# Mutational analysis of a minibinder against a bacterial TIR domain-containing protein

The target was a bacterial TIR domain-containing protein.

Target sequence: MINYSRESYFKDVVARMPINEQQRIFSAGSNELFDIFLSYNINDKDVVKGIYYVLKRMGFKVYVDFVVDPQLDRRCVTKETAECIQSRLKHSKSLIYAQSSNAAMSKWMPWELGVVDGKTNKCFIMPVQKEDETINSRQEYLLLYPIIGINTFSELRVYDSEYSNYSRPLAECLR

Starting binder sequence: QDEDEGLDEEEAERYLEGVSRNLTFLFRSGNLTLEEAVENLEEFIEFFLGFSPREARRKARRFRRKLQQ

Predicted structure:
Amino acid sequence: MINYSRESYFKDVVARMPINEQQRIFSAGSNELFDIFLSYNINDKDVVKGIYYVLKRMGFKVYVDFVVDPQLDRRCVTKETAECIQSRLKHSKSLIYAQSSNAAMSKWMPWELGVVDGKTNKCFIMPVQKEDETINSRQEYLLLYPIIGINTFSELRVYDSEYSNYSRPLAECLR
Amino acid sequence: QDEDEGLDEEEAERYLEGVSRNLTFLFRSGNLTLEEAVENLEEFIEFFLGFSPREARRKARRFRRKLQQ
Repeated sequence: MINYSRESYFKDVVARMPINEQQRIFSAGSNELFDIFLSYNINDKDVVKGIYYVLKRMGFKVYVDFVVDPQLDRRCVTKETAECIQSRLKHSKSLIYAQSSNAAMSKWMPWELGVVDGKTNKCFIMPVQKEDETINSRQEYLLLYPIIGINTFSELRVYDSEYSNYSRPLAECLR
Repeated sequence: QDEDEGLDEEEAERYLEGVSRNLTFLFRSGNLTLEEAVENLEEFIEFFLGFSPREARRKARRFRRKLQQ
């Protein structure tokens, strides 16, 4: 059975980071290459920051909008915003969608998943639960893409489906 | 050099197929209404793929018909 990540784990990651690491700004040119495009519908930015830092510590170069392109206003679809995101997706080798079951789906999510999947076939869904939450199999994202869970040693693992009994290290799947 | 020429036709079709499949799944699973799925695709075709508004509407109408069977 898949064990899913908890929001508190990622908040604890951020809380333990040195302050200068938490405030680090990353500036990137339009053609910067990334290993992972981190897409999300999680409202708590500390949870998303925690995911970003975990992936970065694993050795991956990660795109996330509020770190790399903080000037973007993605509430409105404009030509300029779409061009920026298109370039970032084009230069990303994989995509991880960090999902909260209780937050609204981003208008951009189908585009981001569809584009990267059509390009690389390296799209993964990462459900993240609140402490009292149970994620069930009715979440449609779990049916389309491999699923990222976490083991008892806090290692991120990939399952081919929610019914899989076997997993592989995330790092192997992203190579 | 190929990366600097923008989207070629094969690339655009590949992206359109991927996004259409994603939106179809979201519609079938009850996470989007028909109208939401079609409007999302129309915006994608126009703003992300760079097609004219007329072409985006035409492709979105075709998608709608596919979803309705």

All structures and mutational effects described here were computed rather than measured.

## Round 1: F25L+L26V+F44R

In the binder's first helix, F25 lay against target E140, L143 and L144, and L26 against target M105, M109, P110 and Y141. F44, in its second helix, covered target W111 and V115. Relative to the starting design, the first incumbent, F25L+L26V+F44R was predicted to be highly detrimental to binding.

No reliable bound arrangement emerged. A charge at position 44 probably suited the nonpolar surface poorly, although the smaller side chains at 25 and 26 may also have contributed.

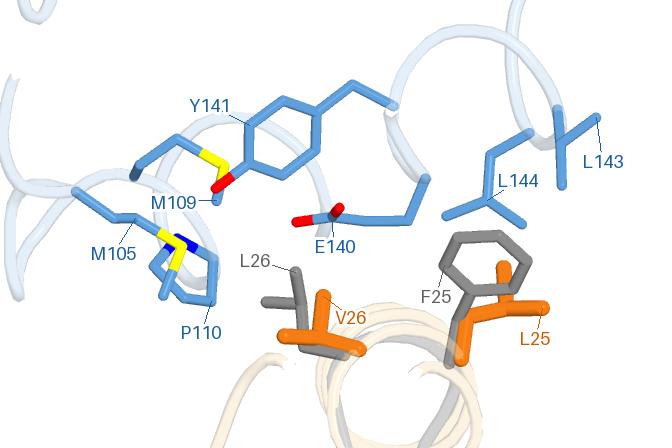
L26V and F25L, overlaid on the earlier pose near target M105, P110, Y141 and L144, with old side chains gray, new ones orange and target residues blue. Dashes in these pictures mark polar contacts in a single prediction; the text goes by what most predictions agree on, which may be fewer bonds.

## Round 2: E3Q

E3, in the binder's N-terminal loop, made a backbone hydrogen bond to target K90. Under E3Q, predicted binding was essentially unaffected, and the incumbent stayed.

Q3 had no persistent partner, suggesting that neither the bond nor the charge mattered much.

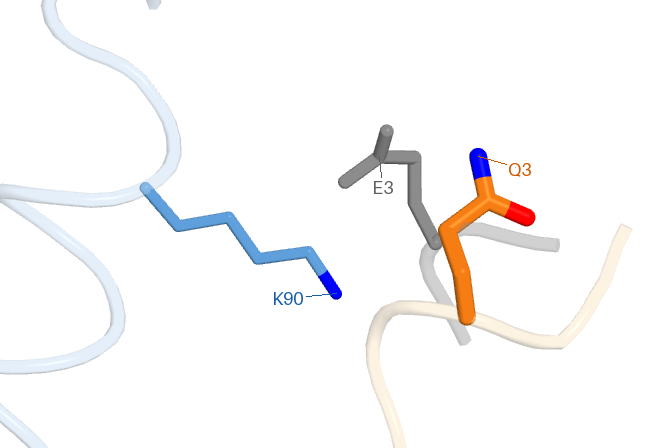
E3Q shown with target K90.

## Round 3: Y15K

Y15, in the binder's first helix, rested on target V115. The computed call for Y15K was worse, and the mutation was dropped.

K15 still touched V115 and hydrogen-bonded to target Q86. Binder N40 and F47 gained contacts, but L7, S29 and F48 lost theirs with target Q86, E140 and V115, respectively. An aromatic ring probably supported this region better than a flexible, charged chain.

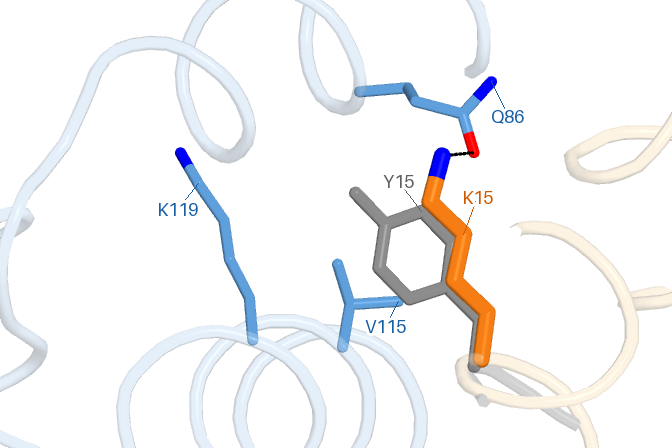
Y15K with target Q86, V115 and K119.

## Round 4: E3Y

Tyrosine replaced binder E3, the loop residue with a backbone hydrogen bond to target K90. In the models, E3Y appeared neutral, and it was not retained.

Y3 made a backbone hydrogen bond to target S30 instead, consistent with a mobile terminus lacking a preferred site.

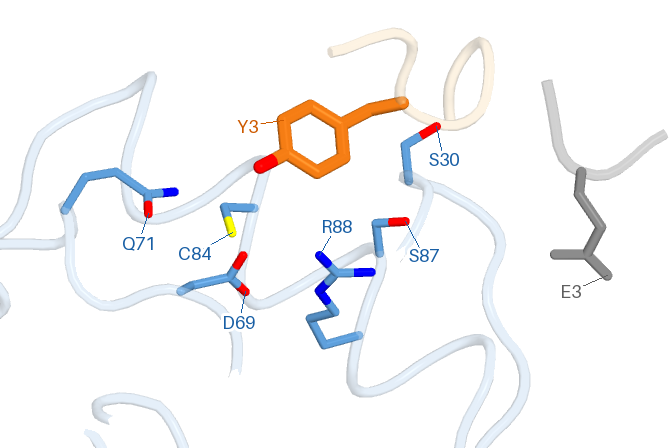
E3Y near target S30, S87 and R88, with the old binder overlaid on the new pose.

## Round 5: V19D

V19, in the binder's first helix, sat against W111 and G114 on a target helix. In the V19D variant, predicted recognition of the target was far poorer, so valine stayed.

The binder could not be placed with confidence. Glycine leaves the target backbone open to close packing, and burying a carboxylate there, beside tryptophan, was probably costly.

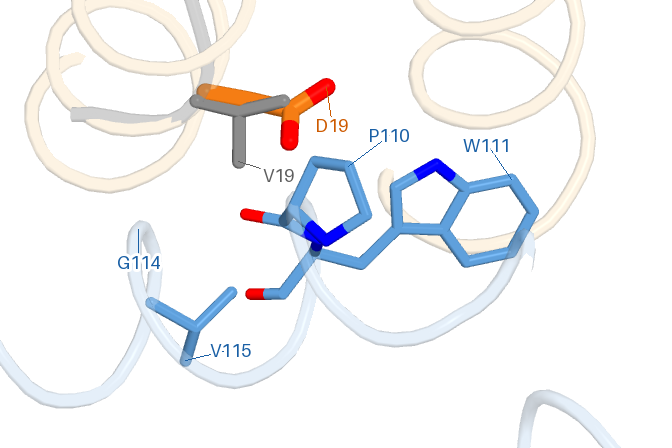
V19D overlaid on the earlier pose, with target P110, W111, G114 and V115.

## Round 6: R14K+R21D+F44L

From the binder's first helix, R14 hydrogen-bonded to the backbone of target G118 and R21 formed a salt bridge with target D117. Binder F44 covered target W111 and V115. R14K+R21D+F44L was expected to be strongly detrimental relative to the incumbent and was discarded.

No dependable complex was obtained. Repulsion between binder D21 and target D117, loss of the aromatic ring, or the shorter reach of lysine could each have played a part.

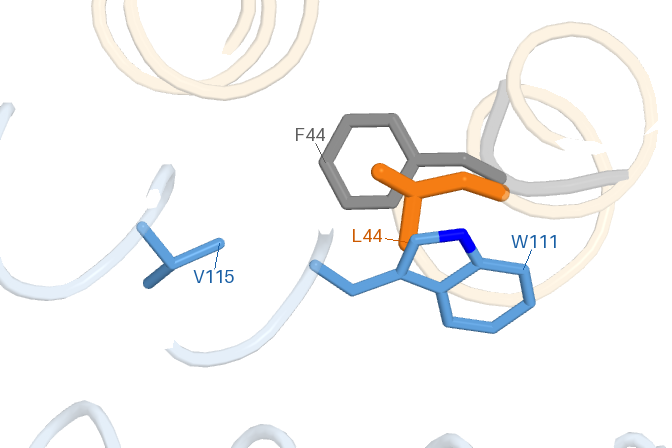
F44L overlaid on the earlier pose, with target W111 and V115.

## Round 7: F48M

F48, in the binder's second helix, contacted target Q86, L89, W111 and V115 and made a backbone hydrogen bond to Q86. Under F48M, predicted binding was better, and the variant became the incumbent.

M48 lay against target A82, Q86 and W111, without the hydrogen bond. Binder Y15 gained target K119, binder F47 gained target T78, and binder F25 exchanged target L143 for Y141. Flexible methionine may have fitted between the target helices more easily than a rigid ring, letting its neighbors settle.

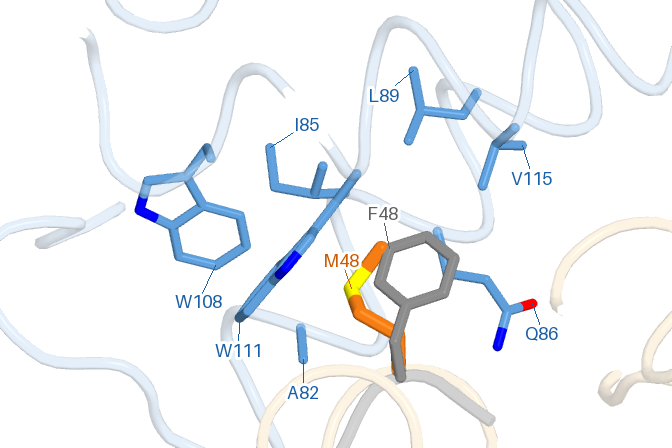
F48M among target A82, I85, Q86, L89 and W111.

## Round 8: N22Q+L23Y+N40G

In the binder's first helix, N22 and L23 touched target P110, and N22 hydrogen-bonded to target Y145. N40, in the second, leaned on target W111 and hydrogen-bonded to it and to the target K107 backbone. The computed call for N22Q+L23Y+N40G was far better, and all three mutations joined F48M in the incumbent.

Q22 kept the earlier contacts and extended to target L113 and G114. Y23 spanned target P110 and W111 and hydrogen-bonded to W111, which G40 only grazed. Binder M48 gained target I85, while F25 lost target E140. Glycine may have made room for tyrosine to take over at W111, but no mutation was tested alone.

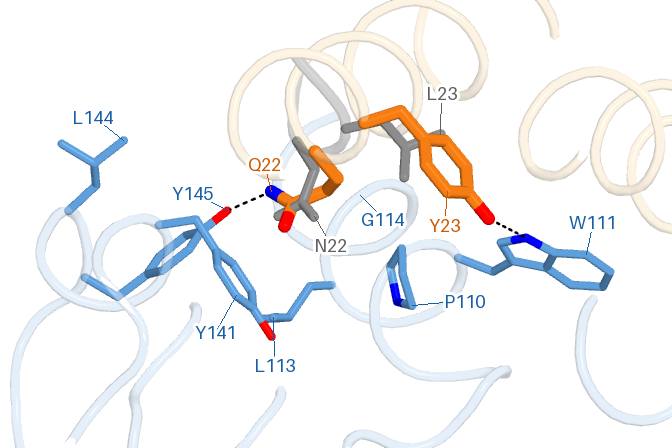
N22Q and L23Y with target P110, W111, L113, G114 and Y145.

## Round 9: D4E

D4, in the binder's N-terminal loop, had no lasting contact with the target. In the predictions, D4E appeared neutral, and it was not adopted.

E4 was equally unengaged, so the longer acidic chain presumably had nothing to act on.

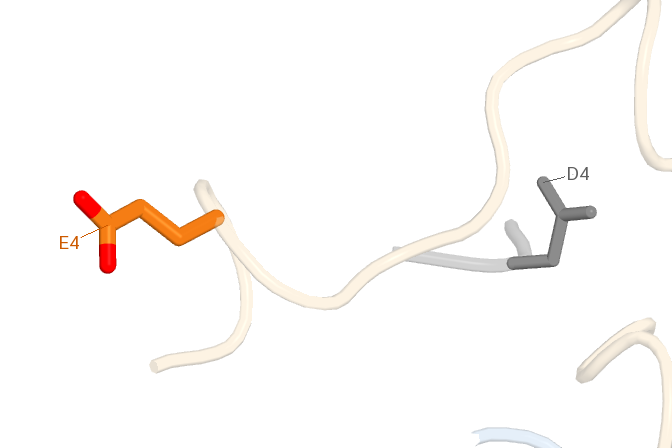
D4E, with the old binder overlaid on the new pose and no target residue near enough to draw.

## Round 10: D4E+F47L+E55K

F47, in the binder's second helix, lay along target V77, T78 and K79, whereas binder D4 and third-helix E55 had no stable partners. In the D4E+F47L+E55K variant, modelled recognition was about the same, and the incumbent stood.

L47 retained V77 and K79, while E4 and K55 stayed free. Binder Q22 gained a hydrogen bond to target Y141 and F25 regained target E140, but E43 lost target V77. Leucine apparently supplied enough nonpolar surface, unless gains masked losses.

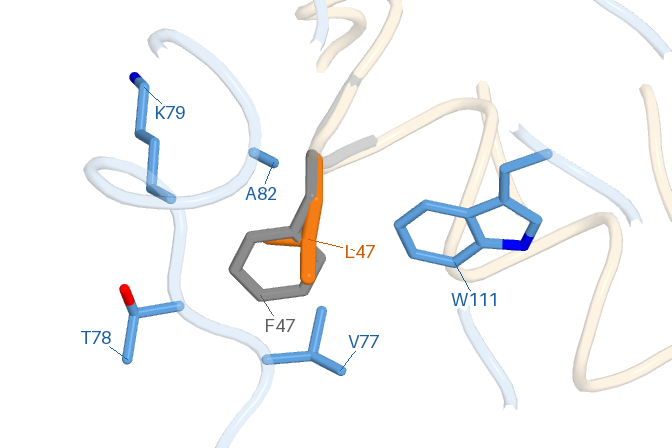
F47L beside target V77, T78 and K79.

## Round 11: E5D

Binder loop residue E5 made no consistent target contact. E5D was predicted to be neutral relative to the incumbent and was set aside.

D5 merely brushed target K90, probably too loosely for the opposite charges to matter.

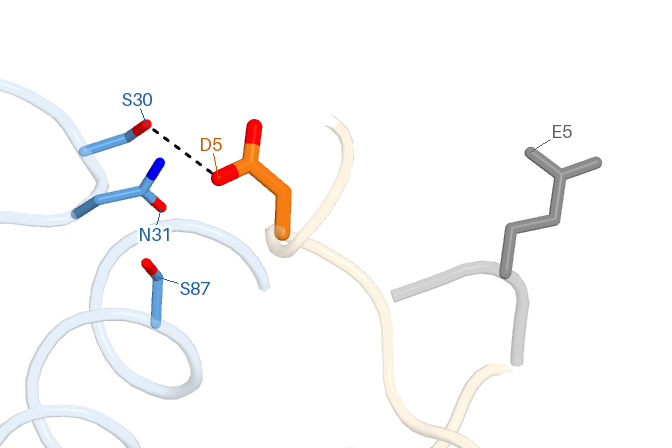
E5D near target S30, N31 and S87, with the old binder overlaid on the new pose.

## Round 12: D2P

D2, near the binder's N terminus, had no regular partner on the target. Under D2P, computed binding was essentially unchanged, and the incumbent remained.

P2 found no partner either, suggesting that charge and backbone freedom counted for little here.

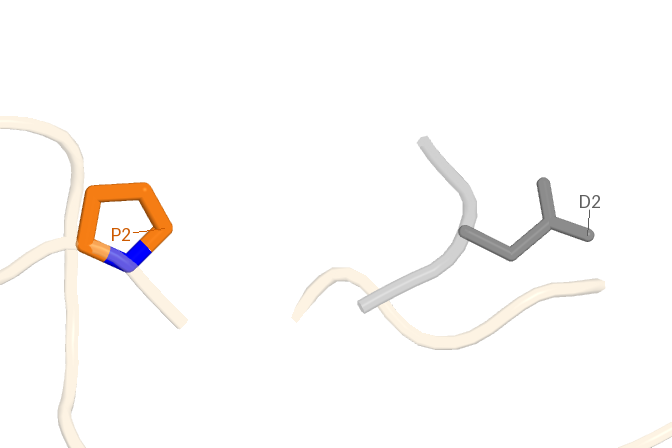
D2P, with the old binder overlaid on the new pose and no target residue within drawing range.

## Round 13: S29T+E35D+E46Y

S29, in the binder's first helix, touched target E140, while E35 and E46 in the second had no sustained contacts. The computed call for S29T+E35D+E46Y was no appreciable difference, and none was kept.

T29 only skimmed E140, D35 stayed unengaged, and Y46 reached target K79. Binder Q22, F25 and F47 gained contacts with target Y141, E140 and W111, respectively, while E43 lost target V77. These largely peripheral changes may have been weak or offsetting.

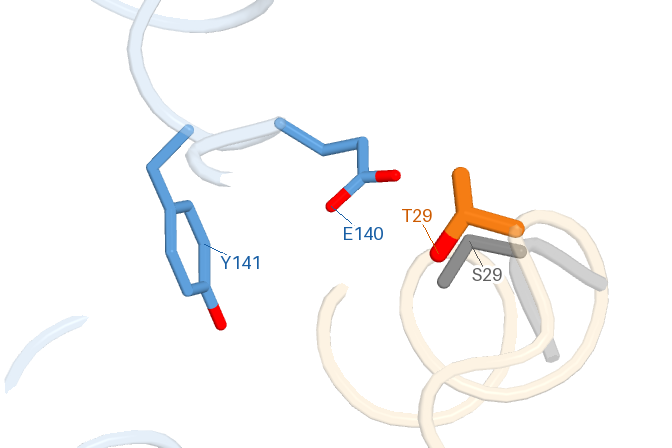
S29T with target E140 and Y141.

## Round 14: V19W+N31L+F44L

Binder V19 contacted target W111 and G114, and binder F44 target W111 and V115. Binder loop residue N31 lightly touched target Q139 and Y141. In the models, V19W+N31L+F44L appeared to compromise binding severely, and it was rejected.

The binder's placement was uncertain. Tryptophan was plausibly too large for a snug nonpolar site that had also disfavored aspartate, although F44L, shared with round 6, or N31L could have contributed.

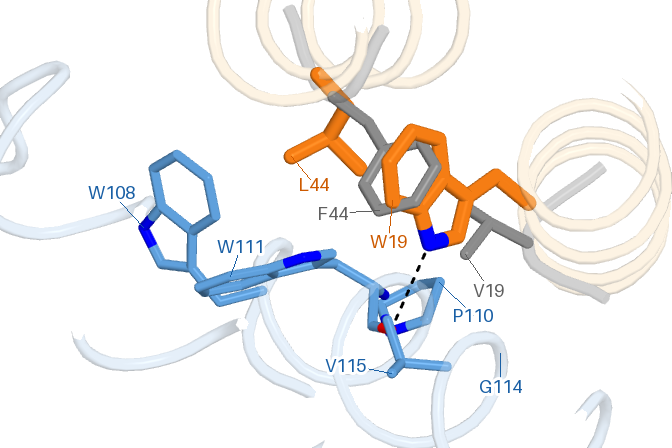
V19W and F44L with target W108, P110, W111, G114 and V115.

## Round 15: S29H

Histidine replaced binder S29, which rested on target E140. In the S29H variant, predicted recognition was intact but no better, so serine stayed.

H29 made only glancing contact with E140, against which binder F25 and N31 now packed. As with threonine, neighboring residues may have compensated.

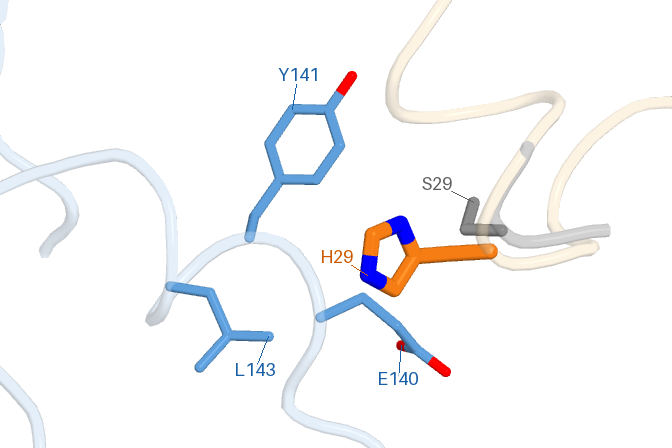
S29H with target E140, Y141 and L143.

## Round 16: D4E+E5D+G6P

In the binder's N-terminal loop, G6 made a backbone hydrogen bond to target K90, while D4 and E5 lacked stable contacts. D4E+E5D+G6P was expected to be neutral for binding and did not displace the incumbent.

P6 preserved the bond, E4 met target S30 and S87, and D5 grazed target N31, K90 and H91. Binder F25 regained target E140. The new loop contacts were probably too exposed to add much.

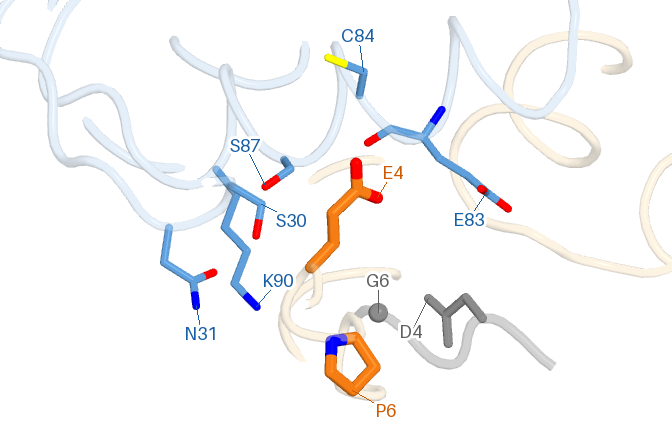
D4E and G6P near target S30, S87 and K90, with the old binder overlaid on the new pose.

## Round 17: S20A+L41I+M48F

Binder M48 contacted target A82, I85, Q86 and W111, whereas S20 and L41, in the binder's first and second helices, had no persistent target partners. Under S20A+L41I+M48F, predicted binding was far worse, and the incumbent was kept.

F48 resumed its original contacts, and A20 and I41 remained off the interface. Binder E11 lost a salt bridge to target K90, and S29 and E43 parted from target E140 and V77. The decline agreed with the preference for methionine in round 7, but its size suggested that altered packing within the binder, or the newer background, also mattered.

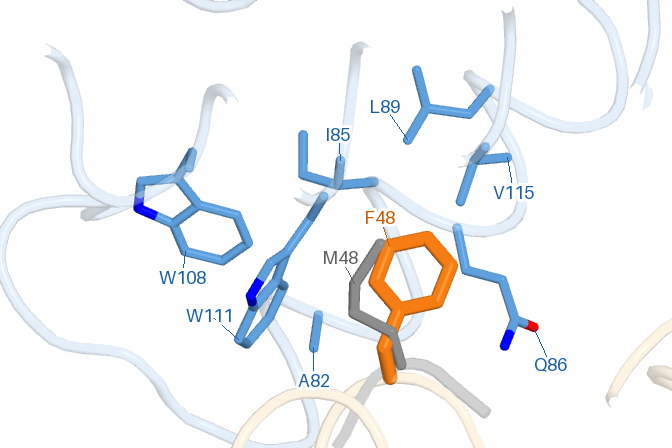
M48F among target A82, I85, Q86, L89, W111 and V115.

## Round 18: Q22H+E43M+F47Y

Binder Q22 contacted target P110, L113 and G114 and hydrogen-bonded to Y145. In the binder's second helix, E43 touched target V77 and W111 and formed a salt bridge with K107, while F47 lined target V77, T78 and K79. The computed call for Q22H+E43M+F47Y was far worse, and the set was discarded.

H22 exchanged target P110 for D117 and Y141, M43 kept its packing without the salt bridge, and Y47 matched the old contacts. Binder R14 and M48 lost target G118 and I85, though G40 gained a backbone hydrogen bond to target W111. The missing charge pair and the stiffer histidine were plausible causes, but neither was isolated.

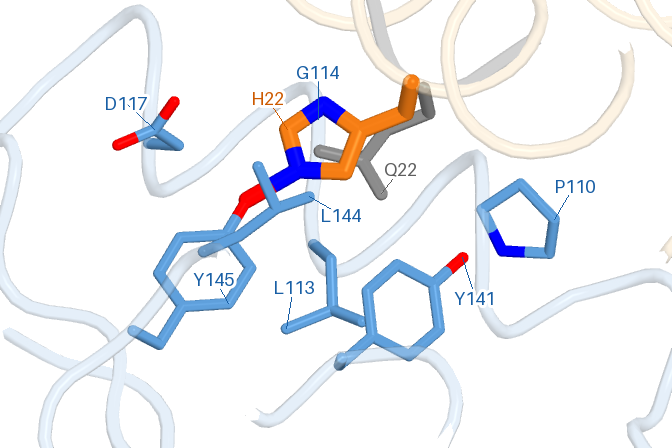
Q22H with target P110, L113, G114, D117, Y141 and Y145.

## Final design

The best design, reached in round 8, carried N22Q+L23Y+N40G+F48M. It was predicted to bind far better than the start, with a confidently modelled interface.

Final binder sequence: QDEDEGLDEEEAERYLEGVSRQYTFLFRSGNLTLEEAVEGLEEFIEFMLGFSPREARRKARRFRRKLQQ

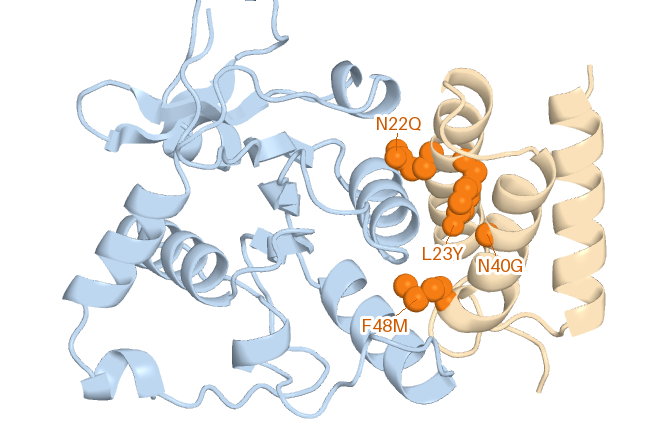
The whole final complex, with the target pale blue, the binder pale orange and side chains that differ from the start as orange spheres.

## What the target wants from a binder

The predictions favored two binder helices enclosing target W111 and its neighbors with closely fitted, largely nonpolar side chains. Single mutations supported valine over aspartate at binder position 19, tyrosine over lysine at 15, and methionine over phenylalanine at 48. Binder Q22, Y23 and G40 were favored as a group, combining a long amide directed at target Y145, a hydrogen-bonding ring against W111 and a minimal residue nearby.

Evidence for retaining binder F44, the nonpolar F25 and L26, the basic R14 and R21, and the acidic E43 opposite target K107 came only from combined mutations. The models were largely indifferent to the substitutions tried in the binder's N-terminal loop and at positions 29, 35, 46 and 55, and tolerated leucine at 47. They argued against placing charge on the target patch formed by W111, G114 and V115 and, less certainly, against added bulk at binder position 19 or loss of the ring at 44.